The target is a bacterial DUF2283 domain-containing protein.

Target sequence: MKVLYDETNDILDVVFVDTDGTSGVAGYELDDGIILHVSAEWQPIQLTVVNYRRLTALPSIHFQGLARHSEDIRPRLIEIVTSPPVSAFLRLDSQSLYGHLVNPSLLEVCGSV

Starting minibinder sequence: SLEFILEKIFNEIFGEYAFFYSNDDRALEFYEEIREILEELLEEYPDNRKAQIYYRIVLHRKKMYLRFREEQQQ

Computed backbone of the complex, before any changes:
């Protein structure tokens, strides 16, 4: 697992599985600027968070992007988001779709880019 | 519509073929093309939040791609 933070753009990337970036990867927006990539087997590949420092300062985020996904997709995304390894970086209430980002002090093992 | 263009750009950036840490030489040209489109959109719609977000992601992705290529050369 690789955690990369771009200070210039305030973007966090969490890479759970290294891929060659080709087949079986699709991105799903959880909210504006919070994107989860999954494999064809519904395994988490990467989480990207824009405005990371700003969003971690919020006590709560309403993940409206999750609500806009179809009934075929939304339950699968919720399952991934509420399970390891993704749940180490954000906490989601699966019923209300409110949650928050985890404190960045737990993520300082990786340097800036 | 603006929404349609942004949805198309999202699918290009985060779709089935993602250029994260890729060795594909076309990745830089791809990111530059998307960047130019987003700059044009931001000239007309400077306060559009999705366009601002996607623009920063493209700049970030281009930076990561160039850094990945630099590491490959060492």
């Amino acid at each position: 697992m690789k955690v990369l933070y771009d200070e210039t753009n305030d973007i966090l990337d969490v890479v759970f599985v290294d891929t060659d970036g080709t087949s079986g990867v699709a991105g799903y927006e959880l909210d504006d600027g919070i994107i989860l990539h999954v494999s064809a087997e519904w395994q988490p590949i990467q989480l990207t968070v824009v405005n990371y420092r700003r969003l971690t300062a919020l006590p709560s985020i309403h993940f409206q992007g999750l609500a806009r996904h179809s009934e075929d997709i939304r339950p699968r995304l919720i399952e991934i988001v509420t399970s390891p390894p993704v749940s180490a970086f954000l906490r989601l209430d699966s019923q209300s779709l409110y949650g928050h980002l985890v404190n960045p002090s737990l993520l300082e093992v990786c340097g800036s880019v | 519509s603006l929404e349609f263009i942004l949805e198309k750009i999202f699918n290009e950036i985060f779709g089935e073929y993602a250029f994260f840490y890729s060795n594909d030489d076309r990745a830089l040209e791809f990111y530059e093309e998307i960047r130019e489109i987003l700059e044009e959109l931001l000239e007309e719609y400077p306060d559009n939040r999705k366009a601002q977000i996607y623009y920063r992601i493209v700049l970030h992705r281009k930076k990561m791609y160039l850094r990945f290529r630099e590491e490959q050369q060492q």

All structures and effects described here were computed, by comparing predicted interfaces, and none was measured.

The first variant made the edit S22A in a binder loop, where the serine had no steady contact with the target. Predicted binding was essentially unchanged. The alanine made no contact either, so the hydroxyl seemed to matter little, and the starting sequence remained the working design.

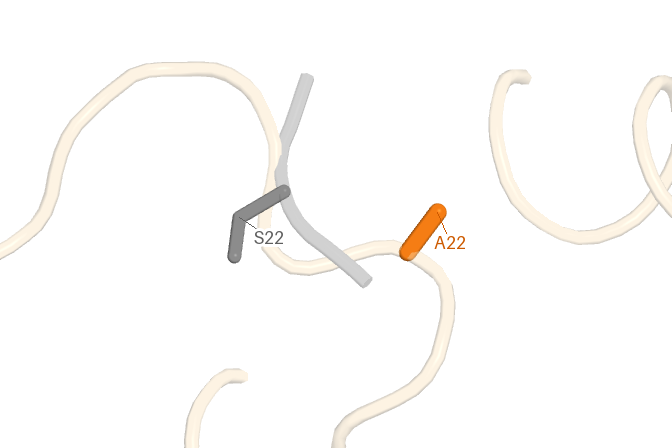
S22A, with the old binder laid onto the new pose and no target residue near enough to draw; close-ups show old side chains in gray, new ones in orange and target residues in blue. Here and below, any dashes link polar atoms that lie close in one sampled model; the text goes by what most predictions agree on, which may be fewer bonds.

A18G removed a methyl group in the binder's second helix that had only grazed target G21 and T22. By the model, the variant was about as likely to bind as before. The glycine had no steady contact, suggesting that the methyl had contributed little. The edit was not kept.

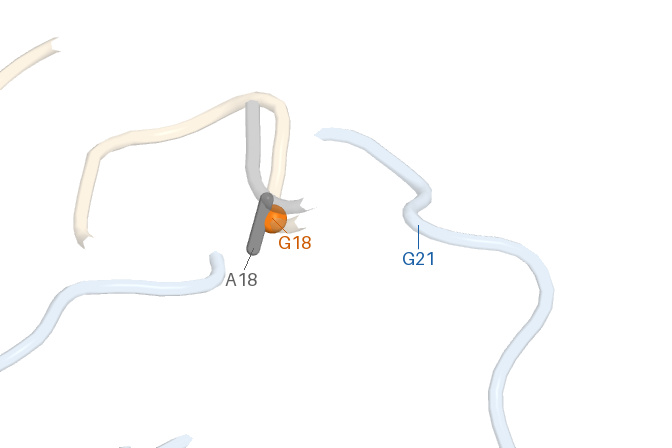
A18G beside target G21.

N23A replaced a binder loop asparagine that made no lasting contact with the target. Predicted binding held level, and the working design stayed as it was. Like the asparagine, the alanine lay clear of the interface.

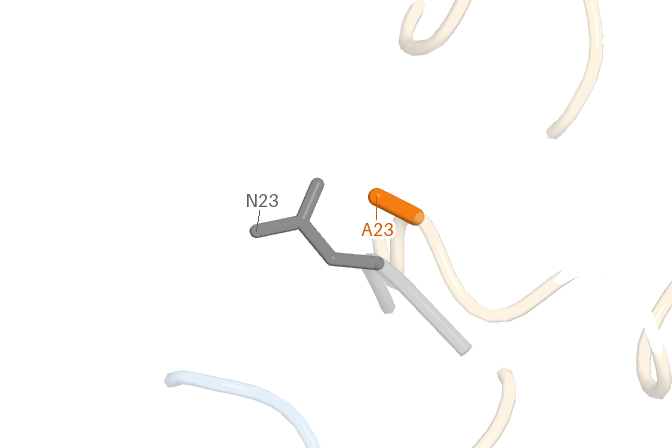
N23A, with no target residue close enough to draw.

Y17M+A18S changed neighbors in the second helix, where the tyrosine had brushed target V25 and the alanine target G21 and T22. The pair made no real difference to predicted binding and was set aside. The methionine packed against target V25 and H37, and the serine against target G21, a reminder that added contacts need not improve a prediction.

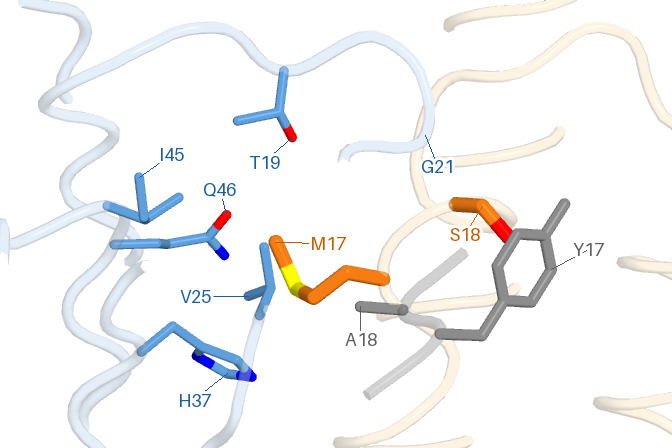
Y17M+A18S near target G21, V25 and H37, with the old binder laid onto the new pose.

R56S shortened an arginine in the binder's fourth helix that had hydrogen-bonded to target N51 and the backbone of target N9. The variant was no more or less likely to bind, by the model, and was not adopted. The serine only skimmed target N9, I11 and V50, while binder R49 gained a salt bridge to target D32. Either the arginine's bonds were worth little or the new bridge offset their loss.

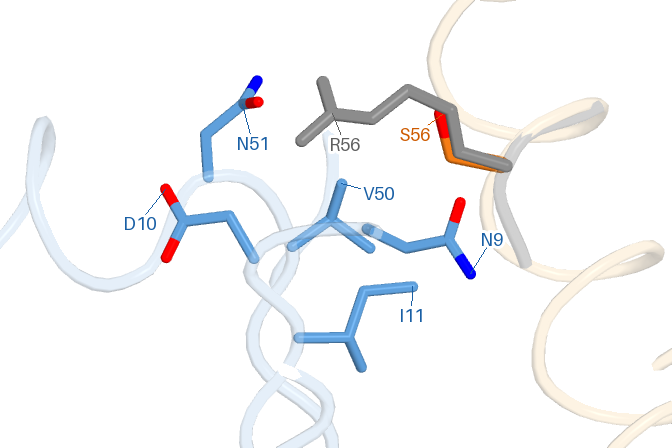
R56S among target N9, I11, V50 and N51.

In Y17F+R61F, phenylalanines replaced a tyrosine that lightly touched target V25 and an arginine that lightly touched target H37. Predicted binding stayed about the same, as did the working design. Binder F17 had no steady contact, and F61 merely brushed target D13, H37, Q46 and T48. Neither ring seemed to sit closely enough to bury much surface.

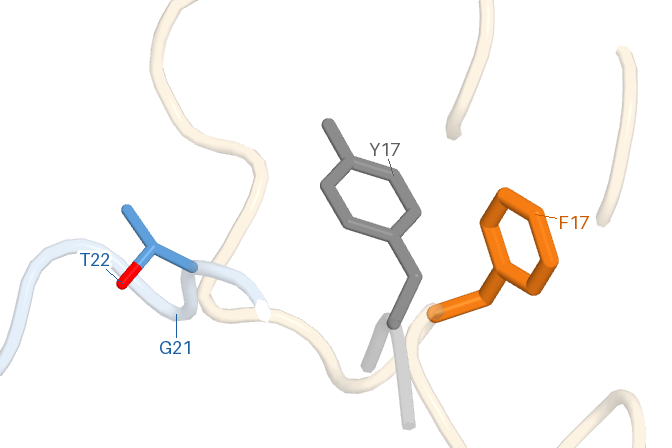
Y17F near target G21 and T22.

F20Q+I57D+K63L altered three contact positions. Binder F20 had packed on target Q46 and I57 on target V50, while K63 had formed a salt bridge with target D6 and a hydrogen bond to the backbone of target V113. Predicted binding was weaker, and the variant was dropped. The glutamine lay against target G21, the aspartate scarcely reached target I11, T48 and V50, and the leucine made neither of the lysine's bonds. Lost bonds and a charge beside nonpolar surface were both plausible costs, but could not be separated here.

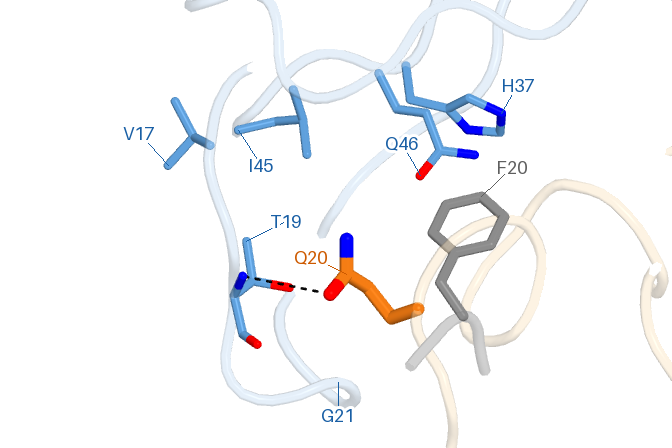
F20Q with target G21, H37, I45 and Q46.

F10M+K63S+R67E replaced the same lysine, a first-helix phenylalanine resting on target E29 and I35, and an arginine resting on target V113. This variant was less likely to bind, by the model, and was discarded. The methionine packed on target G27, E29 and I35, but S63 and E67 had no steady contacts and the binder shifted. Losing its hold around target D6 and V113 may have let the fourth helix move.

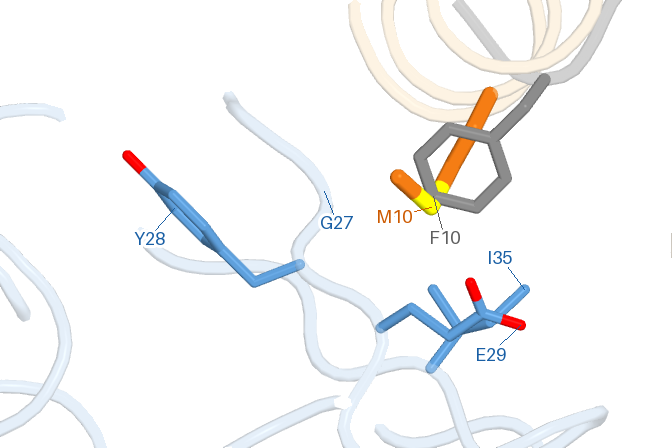
F10M against target G27, E29 and I35.

N11D+R56K changed a first-helix asparagine with no steady target contact and the arginine bonded to target N9 and N51. Predicted binding grew stronger, and the variant became the working design. The aspartate made no contact, while the lysine kept a hydrogen bond to target N51 and packed on target V50. Its hydrocarbon stem and polar tip may suit those neighboring residues, although neither edit was tested alone.

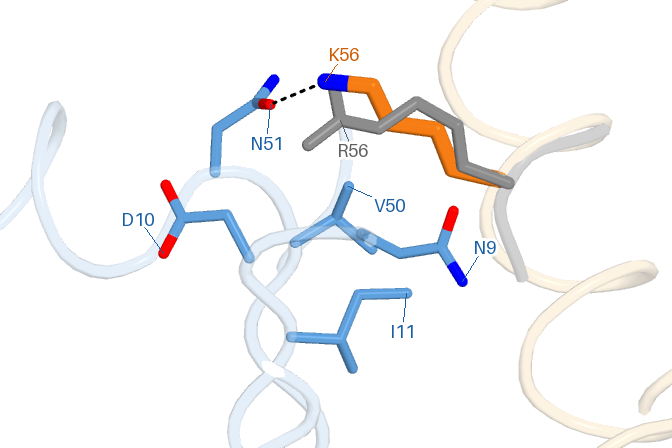
R56K among target N9, I11, V50 and N51.

F10V+H60V+K63W came next. Binder F10 had packed on target E29, and K63 had engaged target D6 and V113. Binder H60 had hydrogen-bonded to target D6 and D13 while packing on both and on target I11. The variant was far less likely to bind, by the model, and was rejected. No reliable pose emerged, so its contacts could not be read. Valine and tryptophan probably made poor partners for the target's aspartates, though the smaller residue at binder position 10 could also have contributed.

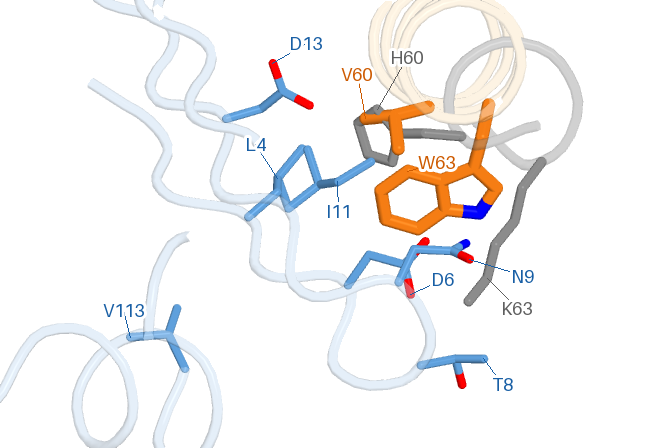
H60V+K63W with target D6, I11, D13 and V113.

K63L was then made alone, replacing the lysine that packed on and bonded to target D6 and V113. Predicted binding weakened, so the lysine stayed. The leucine only grazed target D6. It could offer neither a positive charge to the carboxylate nor a hydrogen bond to the backbone, a likely explanation that also fit the serine and tryptophan variants at this position.

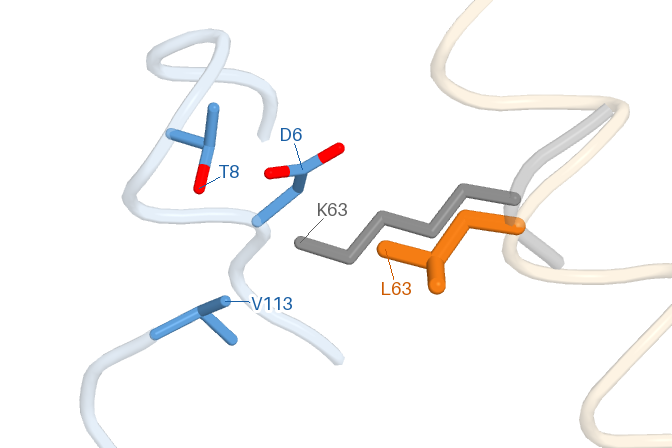
K63L near target D6, T8 and V113.

Y21H+I53D replaced a tyrosine in glancing contact with target V15, T19 and Q46, and a fourth-helix isoleucine packed on target D32, G33 and V50. By the model, this variant was less likely to bind, and it was not retained. The histidine had no steady contact. The aspartate still touched target V50 and gained a hydrogen bond to target N51, but no longer packed on target D32 and G33. Placing a negative charge near target D32 may have hurt, though the edits were not separated.

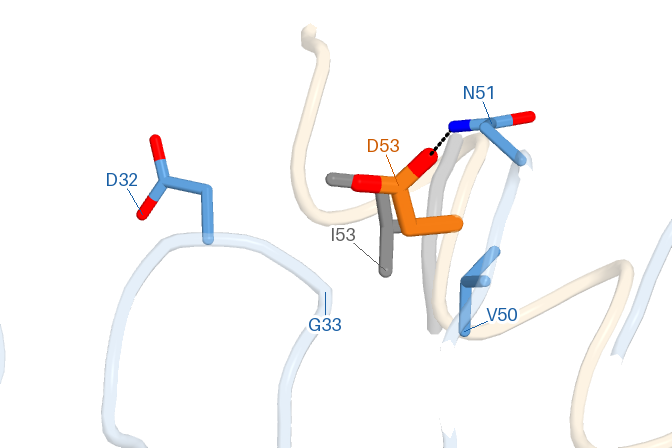
I53D among target D32, G33, V50 and N51.

A18Q lengthened the binder alanine that just reached target G21. Predicted binding was much the same. The glutamine packed on target V25, apparently to little benefit, and the working design kept its alanine.

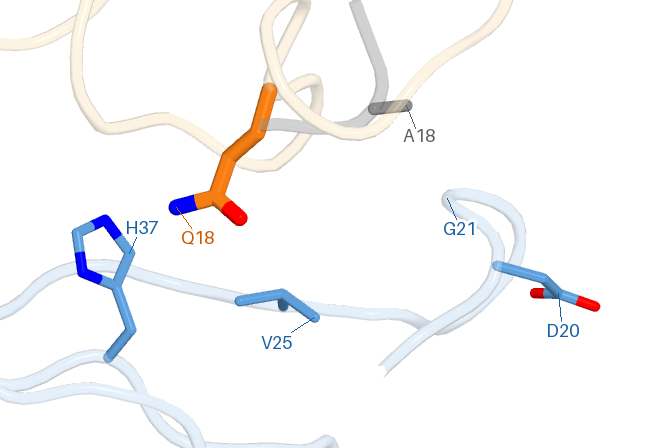
A18Q near target G21, V25 and H37.

I57W put a large aromatic side chain where the binder's isoleucine had packed on target V50. The variant was more likely to bind, by the model, and was carried forward. The tryptophan spread across target I35, T48 and V50, probably covering more of this largely nonpolar strand surface. That reading also fit the poor contact made by aspartate here earlier. Elsewhere, binder F19 gained packing on target I45 and Q46, so some benefit may have been indirect.

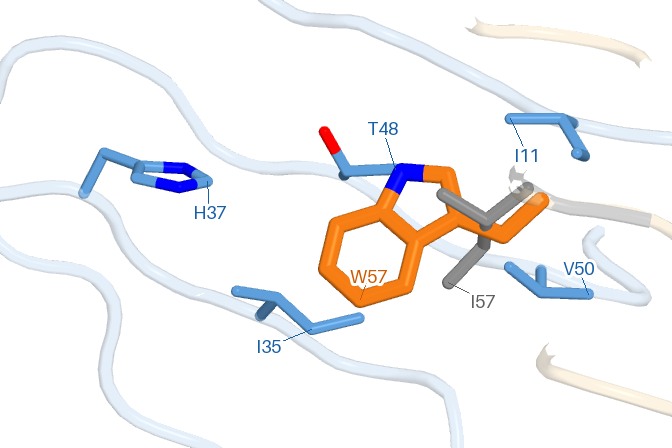
I57W with target I35, T48 and V50.

F20M+S22R+R69I changed a phenylalanine, by now resting on target G21, and a serine and an arginine with no steady target contacts. Predicted binding was stronger, making this the new working design. The methionine packed on target S23, R22 hydrogen-bonded to the backbone of target T19, and I69 made no contact. Binder E16 also gained packing and a hydrogen bond to the backbone at target G24. A closer fit to this target loop was the likely reason, though no single edit could be credited.

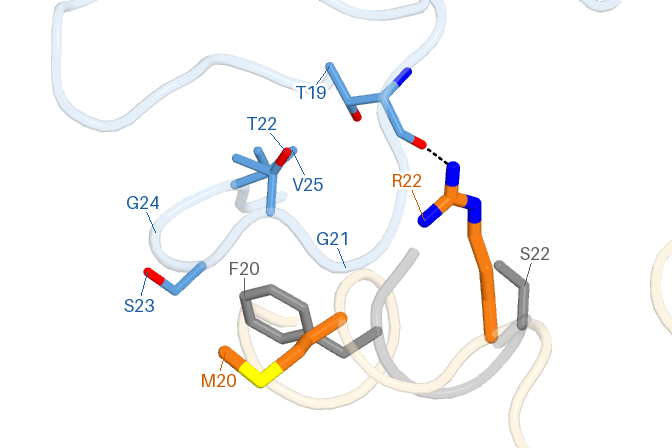
F20M+S22R along target T19, G21, S23 and G24.

E16A+I37L removed that glutamate's hold on target G24 and changed a third-helix isoleucine with no steady target contact. The variant, being less likely to bind by the model, was left behind. Neither new residue made a steady contact, and binder F14 lost its backbone hydrogen bonds with target G27 and H37. The glutamate may have helped position this stretch, but an effect of I37L on the binder's own packing could not be excluded.

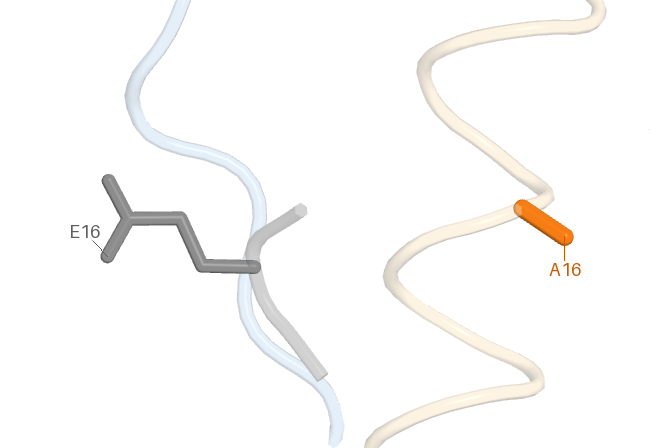
E16A, with the old binder laid onto the new pose and no target residue near enough to draw.

A18Q+Q52N changed two binder residues that had no steady target contact in the working design. Predicted binding was much weaker, and neither edit was kept. The new glutamine brushed target H37 and the asparagine made no contact, while binder E16 and M20 lost their packing on target G24 and S23. The edited residues' own contacts did not explain so large a drop.

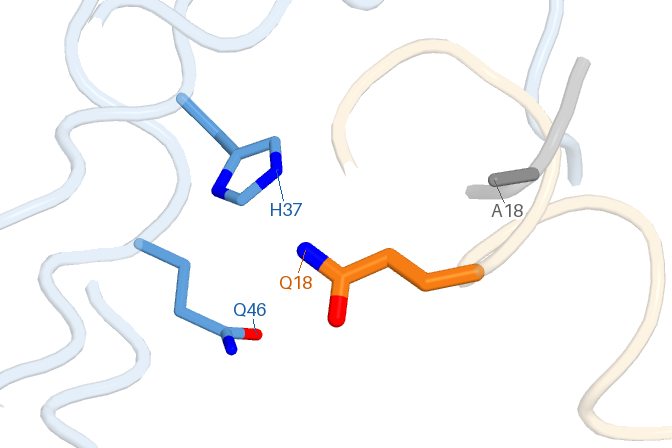
A18Q near target H37 and Q46, with the old binder laid onto the new pose.

A18Q+N23A paired the same alanine edit with one at a loop asparagine that also lacked steady target contact. The model rated this variant less likely to bind, and the working design stood. Neither new side chain engaged the target, yet binder F14 and E16 lost hydrogen bonds to the backbone of target G27 and G24. Each edit had been neutral in an earlier design, so either the combination or the changed surroundings seemed to matter.

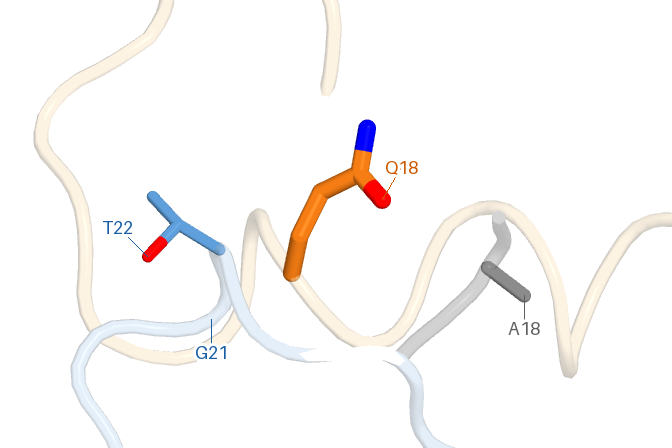
A18Q near target G21 and T22, with the old binder laid onto the new pose.

F19M+K56L+L59I replaced a phenylalanine packed on target V25, H37 and I45, the lysine engaging target V50 and N51, and a leucine grazing target N9. Predicted binding became far weaker, and the variant was dropped. The methionine had no steady contact, L56 kept target V50 but lost the hydrogen bond, and I59 still only grazed target N9. Binder E16, M20 and R22 also lost contacts with the target loop. Since serine had earlier been tolerated at binder position 56, losing the F19 ring was the likelier cause, though it was not isolated.

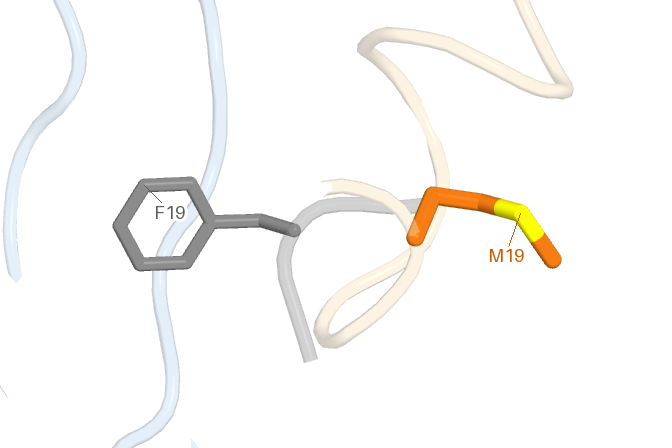
F19M, with the old binder laid onto the new pose and no target residue near enough to draw.

The best design overall carried N11D+F20M+S22R+R56K+I57W+R69I. It had a confidently modelled interface and was far more likely to bind, by the model, than the starting design.

Final sequence: SLEFILEKIFDEIFGEYAFMYRNDDRALEFYEEIREILEELLEEYPDNRKAQIYYKWVLHRKKMYLRFIEEQQQ

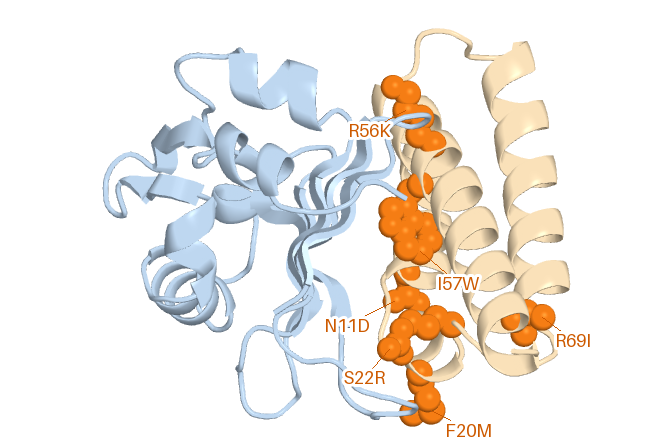
The final complex, with the target in pale blue, the binder in pale orange and side chains that differ from the start as orange spheres.

The predictions favored a binder that covered the target's strands with nonpolar side chains. Binder F10 lay on target G27, E29 and I35; F14 on target I35 and H37, with backbone hydrogen bonds to target G27 and H37; and F19 on target V25, H37 and I45. Binder I53 and W57 covered target V50, and the gain from a large aromatic at position 57 was the only one traced to a single edit.

Around this surface, the predictions favored polar partners: binder H60 for target D6 and D13, K63 for target D6 and the V113 backbone, and K56 for target N51. Binder K50, never varied, paired with target E29 and D32. The target loop was best met by binder E16, M20 and R22 together.

The clearest thing to avoid was losing the lysine at binder position 63. Evidence from combined edits also argued against aspartate at binder positions 53 and 57, against replacing E16, F19 or H60, and against glutamine at position 18 once the loop contacts had formed.